A nanobody against the UPF0250 protein MESMUL_06280

The starting design is a 122-residue nanobody that sits against strands and a helix of the Sutterellaceae UPF0250 protein MESMUL_06280.

Target: MASSDSEKLLKFPSLFPIKVVGVAREGFTSEIHACVLDLVPDFDPESLENRLSSKGNYQSVTVRVIAQSQEHLDQIYLALNKIDGVKFIL

Starting design: QVQLQESGGGSVQPGGSLTLSCAASGYTSSIATMGWFRQAPGKENEGVAAIISVASFITYADSVKGRFTISRDNAKDTVYLRMNSLKPEDTAIYYCASLVYDSSTAEHIEYWGQGTQVTVSS

The two are predicted to dock like this:
């Protein structure tokens, strides 16, 4: 039924919490921050959350971004995935 | 209330295959991202695979690339993880996670399932 597809379309603009997981290293958070600012000029850097895994081998950085469109969201994911040390994005 | 239910776990010999399912229910809005994490005893929780609802971006952990395939059945709001060429190192509890839009806050909220056990041993 076409109605279920239209009800499940992504809504824009809207807030997306993007979790970027990578090998813990100096500069990981700042590179993610710079990447996001380039694509989301109104990004609030104080909203960025940074956590180490329980054993300290991995770092999880969550950025909360207002994406304007599907293309914009895709660009953000693609750019984050290119950062050195990124292992997974959710 | 949003709920995620994993299924399809079990025991298999090395080289075997399993398919995990994650069914979402209790939502009234779009699901943006669905993915799988796993945690083995004594190991850190790690991301395995994720799919964005438009299927334009799929992420796999390096350790499963080429062996695991994530897919989504849009008609059923279900995500699958087809796991081939399983190794003892793949033994873990596998968790489903998703981002679901909440119209009252204009945010996507993260939800997790309860987990399903996968055991790979000879």

Residues are numbered sequentially along each chain, not by an antibody scheme. The binder's framework covers target Phe88 and Leu90, its CDR2 lies along the helix bearing target Tyr77, and its CDR1 and CDR3 meet the stretch from target Lys8 to Pro17. All structures and binding changes here are computed predictions, not measurements. Each mutation is made in the binder's working design, the best so far.

The mutation p.Thr59Ser likely makes the nanobody a tighter binder. This CDR2 residue still rests on target Phe88, and serine adds a hydrogen bond to the backbone of target Ile89. Dropping a methyl group may let the hydroxyl approach the strand, though the pose also shifts and CDR2 Val54 gains contacts with target Phe16 and Gln70. This becomes the working design.

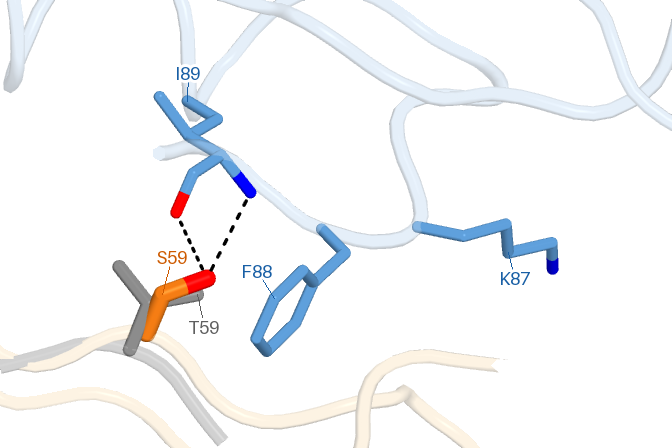
The p.Thr59Ser site with target Lys87, Phe88 and Ile89, showing the old side chain in gray, the new in orange and target residues in blue. In every panel, a dashed line is a polar contact in that particular model; the text goes by what most predictions agree on, which may be fewer bonds.

The p.Thr33Tyr+p.Ser59Leu design's predicted grip is far looser than before. In CDR1, tyrosine reaches target Leu90, which threonine only grazed. Leu59 lies against target Phe88 and Ile89 but has no hydroxyl for the backbone hydrogen bond. Either larger side chain may crowd this strand, and both are discarded.

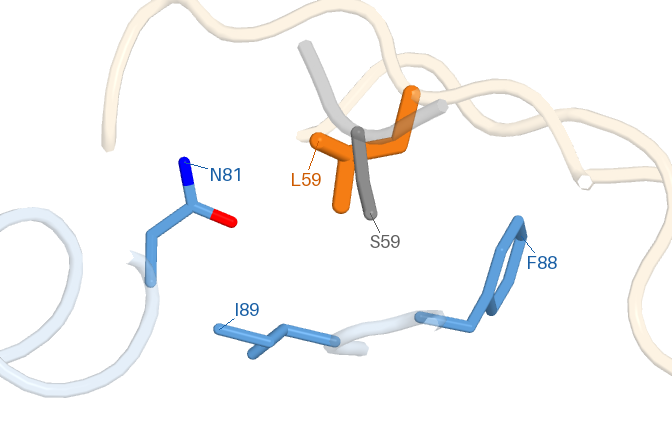
The p.Ser59Leu site with target Asn81, Phe88 and Ile89.

For p.Ile52Met+p.Val54Gln+p.His108Trp, the computed result is a large loss of binding. In a shifted pose, CDR2 Met52 keeps target Tyr77 but trades Leu90 for Leu73, and CDR3 Trp108 settles on target Phe16 and Pro17. Gln54 touches only target Leu9, whereas valine met Leu10, Phe16 and Leu73 and hydrogen-bonded to Gln70 through its backbone. A polar amide plausibly suits that greasy cluster poorly, but the effects cannot be separated. None is kept.

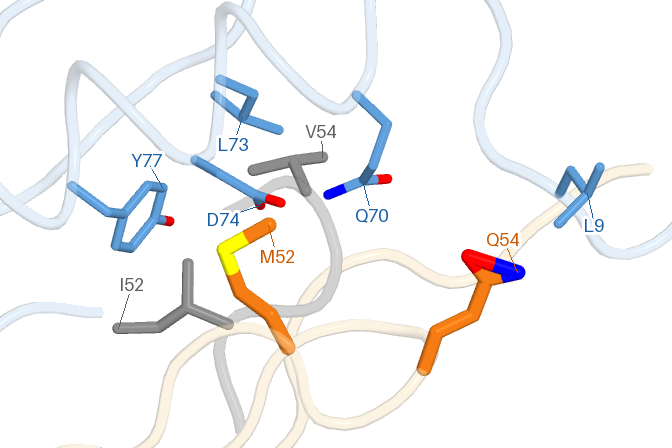
The p.Val54Gln and p.Ile52Met sites with target Leu9, Gln70, Leu73, Asp74 and Tyr77, the old binder laid onto the new pose.

The mutation p.Ile31Ala likely loosens binding. Isoleucine in CDR1 leans on target Leu9, while alanine makes no lasting contact, and binder Tyr101 loses its hydrogen bond to target Ser14. Isoleucine may help position the loops as well as supply hydrophobic surface, and it stays.

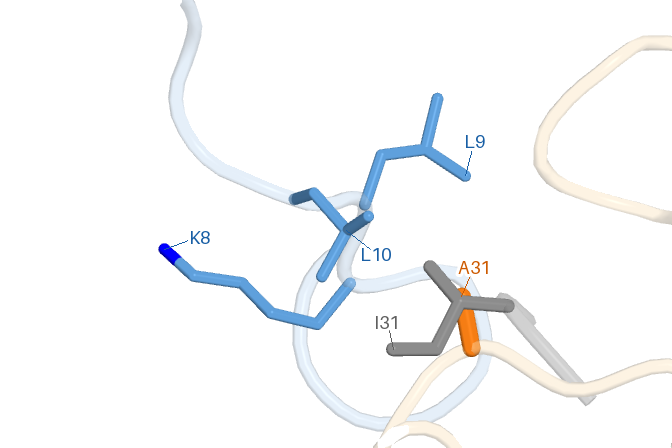
The p.Ile31Ala site with target Lys8, Leu9 and Leu10.

The p.Ala55Arg design's modelled grip is looser than the working design's. The small CDR2 alanine fits against target Tyr77, but arginine finds no stable partner, and neighbouring Val54 loses target Phe16 and Gln70. A long, charged side chain seems to unseat this part of the loop, so alanine remains.

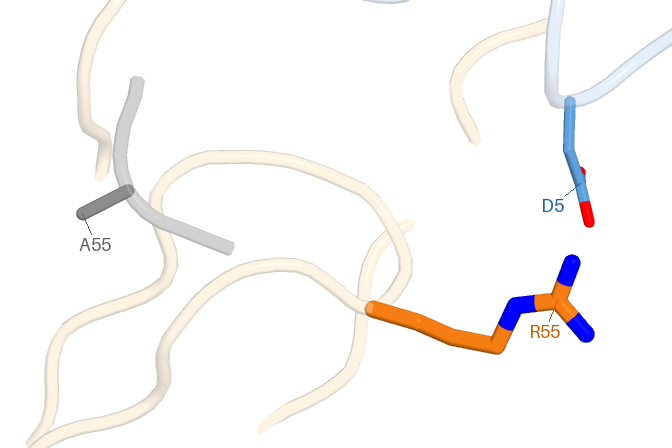
The p.Ala55Arg site with target Asp5, the old binder laid onto the new pose.

With p.Ile31Phe, predicted binding falls. The ring meets target Phe16 in place of Leu9, and the pose moves, separating binder Val54 from target Leu73 and breaking the salt bridge between binder Asp62 and target Lys87. The new aromatic contact apparently fails to repay that rearrangement, and the mutation is dropped.

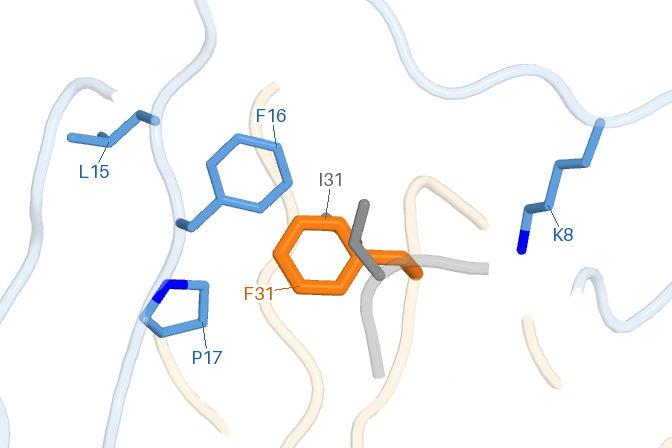
The p.Ile31Phe site with target Lys8, Leu15, Phe16 and Pro17, the old binder laid onto the new pose.

The pair p.Ala55Arg+p.Ala106Val likely gives a looser binder. Here Arg55 forms a salt bridge with target Glu7 in a shifted pose, but the position again gives up target Tyr77, and Val54 again loses target Phe16 and Gln70. In CDR3, Val106 lacks alanine's contact with target Leu15. The charge pair does not rescue the design, which is set aside.

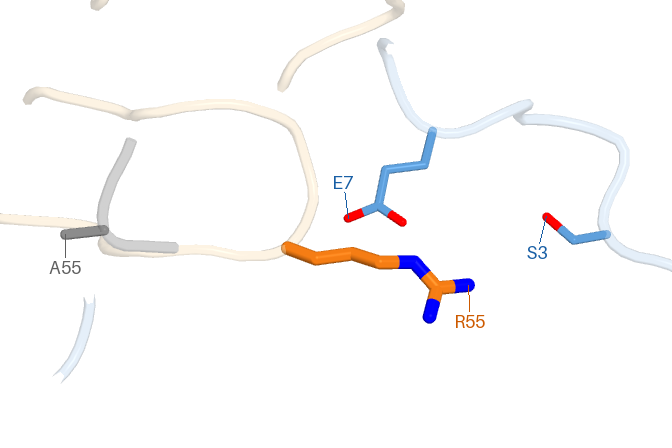
The p.Ala55Arg site with target Ser3 and Glu7, the old binder laid onto the new pose.

The p.Thr33Ile+p.Ser53Phe design's predicted grip is tighter than before. Isoleucine presses on target Leu90, where threonine barely reached, a good match of two aliphatic side chains. CDR2 position 53 has no persistent target contact before or after, but could influence loop shape. Nearby, binder Ser56 gains hydrogen bonds to target Gln70 and Asp74, while Ile31 slips off target Leu9. Neither mutation can be credited alone, and both enter the working design.

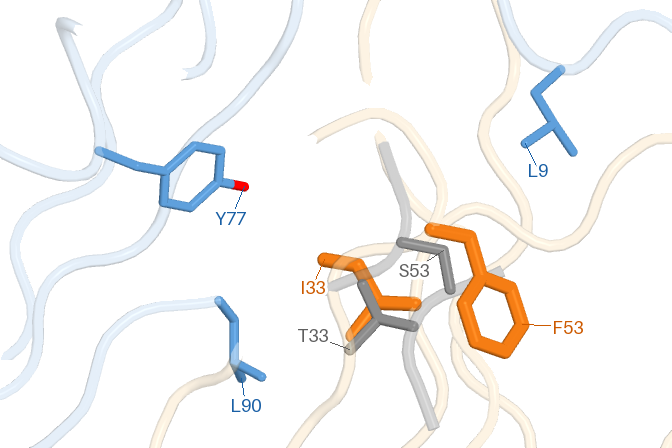
The p.Thr33Ile and p.Ser53Phe sites with target Leu9, Tyr77 and Leu90.

For p.Phe57Leu+p.Ser59Gly, the prediction is a large loss, with no reliable pose. In the working design, the CDR2 Phe57 ring spans target Tyr77, Leu78, Asn81 and Ile89, and Ser59 engages Phe88 and Ile89. Shrinking both probably removes too much support where helix and strand meet. Neither is retained.

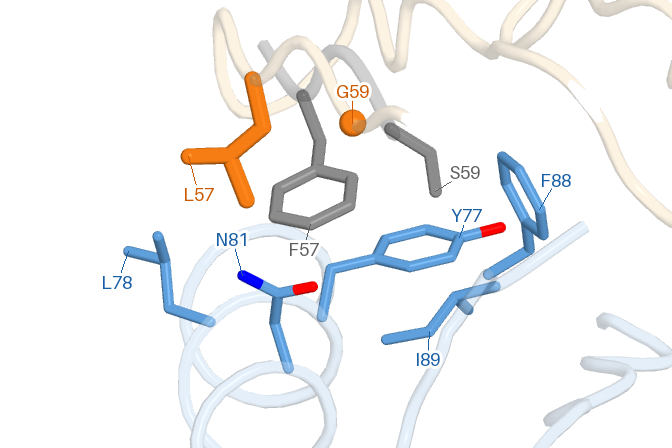
The p.Phe57Leu and p.Ser59Gly sites with target Tyr77, Leu78, Asn81, Phe88 and Ile89.

The mutation p.Ser56Arg likely leaves binding about as tight as before. Serine's hydrogen bonds to target Gln70 and Asp74 give way to a salt bridge with Asp74. This looks like an even exchange of polar interactions, and the working design is unchanged.

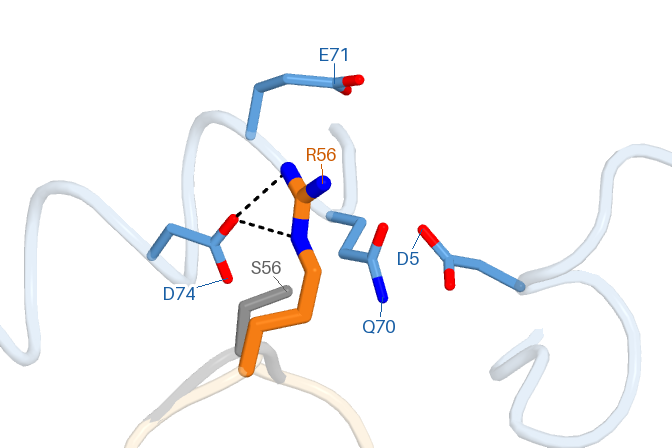
The p.Ser56Arg site with target Asp5, Gln70, Glu71 and Asp74.

The p.Ala50Tyr+p.Ser59Asn+p.Tyr101Lys design's computed grip is far looser, and it cannot be placed with confidence. Binder Ala50 and Ser59 both lie against target Phe88, where added bulk may not fit. Lysine replaces a CDR3 ring that covered target Leu10, Phe16 and Pro17, a surface unlikely to welcome charge. Any of the three could be responsible, and all are rejected.

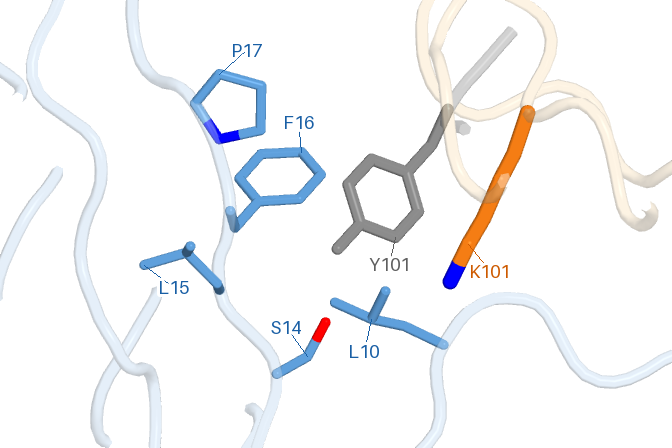
The p.Tyr101Lys site with target Leu10, Ser14, Leu15, Phe16 and Pro17, the variant laid onto the earlier design's pose.

For p.Ala32Val+p.Ser56Arg+p.Tyr101Leu, the modelled result is a gain in binding. CDR1 Val32 offers target Phe16 a larger hydrophobic side chain than alanine did. Leu101 keeps target Phe16 and Pro17, while giving up tyrosine's contact with Leu10 and hydrogen bonds to Ser14 and Leu15. Arg56 lies against target Asp74 and hydrogen-bonds to it through the binder's backbone. Since arginine alone changed little, better nonpolar fit around Phe16 is a plausible, unproven explanation. All three join the working design.

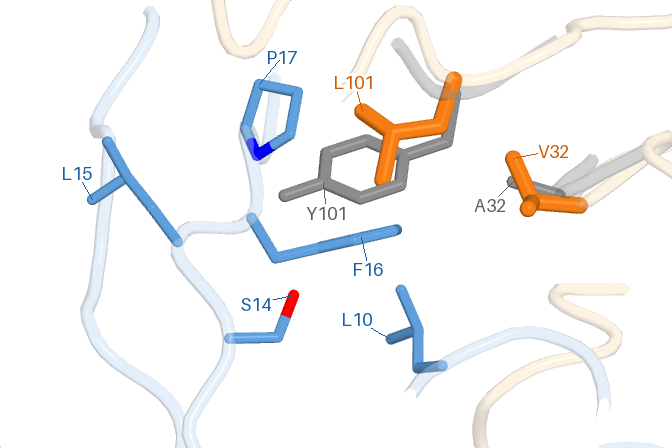
The p.Tyr101Leu and p.Ala32Val sites with target Leu10, Ser14, Leu15, Phe16 and Pro17.

The combination p.Val32Leu+p.Ala55Val+p.Leu101Ile likely makes a much looser binder. Although longer, Leu32 only brushes target Leu9 and Phe16. Val55 extends from target Tyr77 to Leu73 and Asp74, while neighbouring Arg56 loses Asp74. Ile101 retains leucine's partners. The contacts single out no cause, and the working design stands.

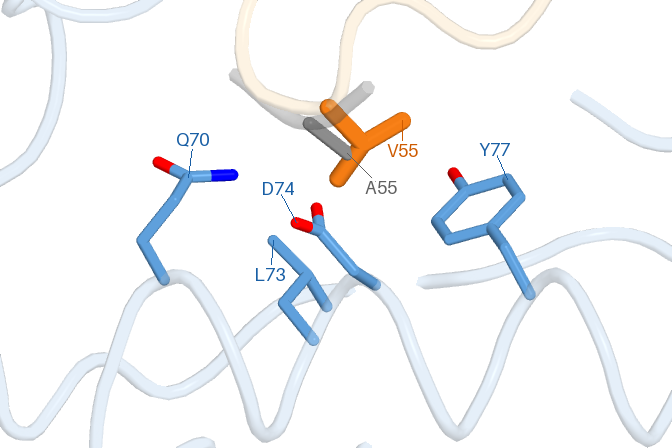
The p.Ala55Val site with target Gln70, Leu73, Asp74 and Tyr77.

The p.Ser59Val design's predicted grip is essentially unchanged. Valine stays on target Phe88 without the hydrogen bond to Ile89, and binder Glu107 gains a salt bridge with target Arg64. The hydrogen bond thus appears dispensable here, perhaps offset by nonpolar contact or the new charge pair. Serine stays.

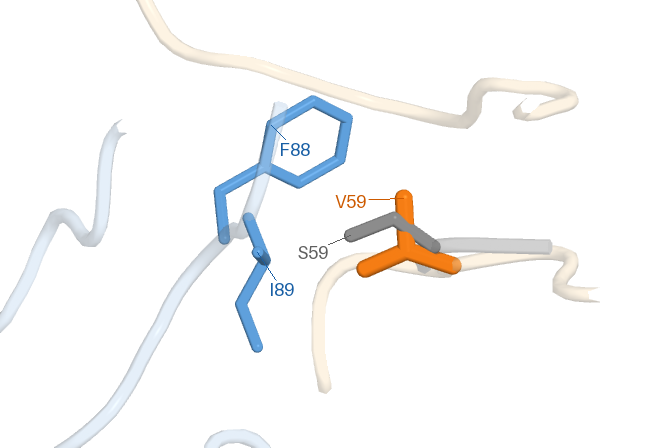
The p.Ser59Val site with target Phe88 and Ile89.

With p.Leu101Ile alone, computed binding suffers a large loss. Both isomers touch target Phe16 and Pro17, so the local contacts do not explain it. Branching next to the backbone may reshape CDR3, whose Ala106 loses target Arg64. This mutation could suffice to account for the decline of the triple mutant containing it, and leucine is retained.

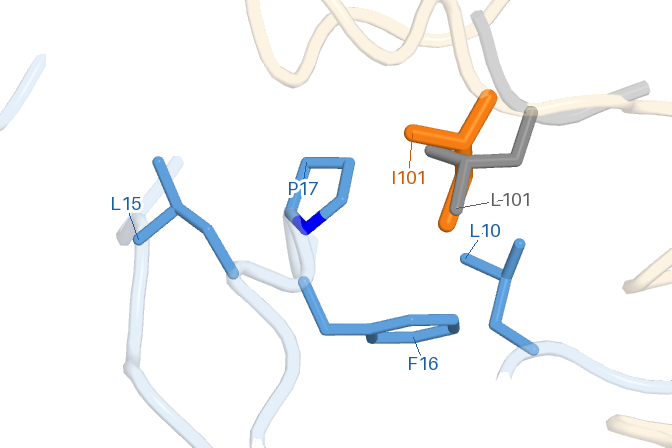
The p.Leu101Ile site with target Leu10, Leu15, Phe16 and Pro17.

The pair p.Ile31Tyr+p.Ser59Pro likely weakens binding. Tyr31 lacks even isoleucine's faint contact with target Leu9. Proline keeps target Phe88 but loses the Ile89 hydrogen bond, and the salt bridge from binder Asp62 to target Lys87 disappears. Since valine managed without that hydrogen bond, proline's rigidity or the change at position 31 is the likelier cause. Neither is adopted.

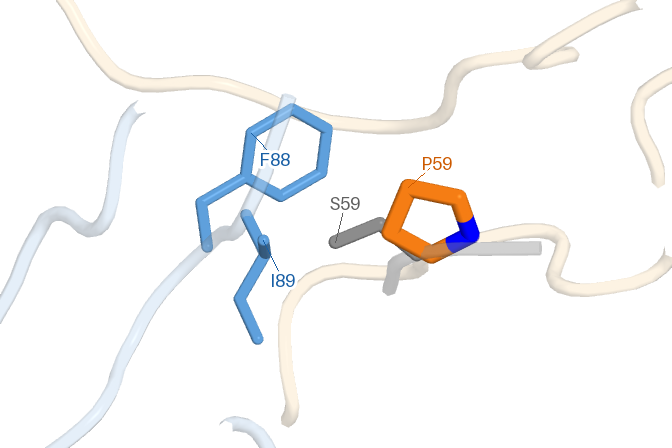
The p.Ser59Pro site with target Phe88 and Ile89.

The best design overall carries p.Ala32Val+p.Thr33Ile+p.Ser53Phe+p.Ser56Arg+p.Thr59Ser+p.Tyr101Leu. It is predicted to bind far better than the starting design, with a confidently modelled interface.

Final design: QVQLQESGGGSVQPGGSLTLSCAASGYTSSIVIMGWFRQAPGKENEGVAAIIFVARFISYADSVKGRFTISRDNAKDTVYLRMNSLKPEDTAIYYCASLVLDSSTAEHIEYWGQGTQVTVSS

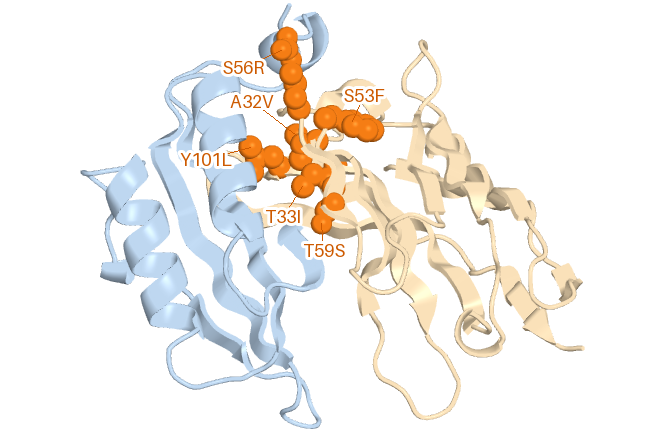
The whole final complex, with the target pale blue, the binder pale orange and side chains that differ from the start as orange spheres.

The predictions favor a binder that covers this target's hydrophobic surface with closely fitted side chains. Target Phe16 and Pro17 are best served by binder Leu101, with Val32 on Phe16 and Val54 linking it to target Leu9, Leu10 and Leu73. Target Phe88 and Leu90 take binder Phe37, Ile33 and small residues at 50 and 59, where serine and valine fare alike. Along the target's Tyr77 helix, the favored arrangement is binder Ile52, a small Ala55 and an aromatic Phe57, with either serine or arginine at 56 facing target Asp74.

The predictions disfavor isoleucine at binder position 101, arginine at 55, and alanine or phenylalanine in place of Ile31. On weaker evidence from combined mutations, they also discourage bulk at 33, 50 and 59, polar or charged replacements at 54 and 101, and shrinking 57 and 59 together. Shape appears to count for more than simply adding a hydrophobic group or a salt bridge.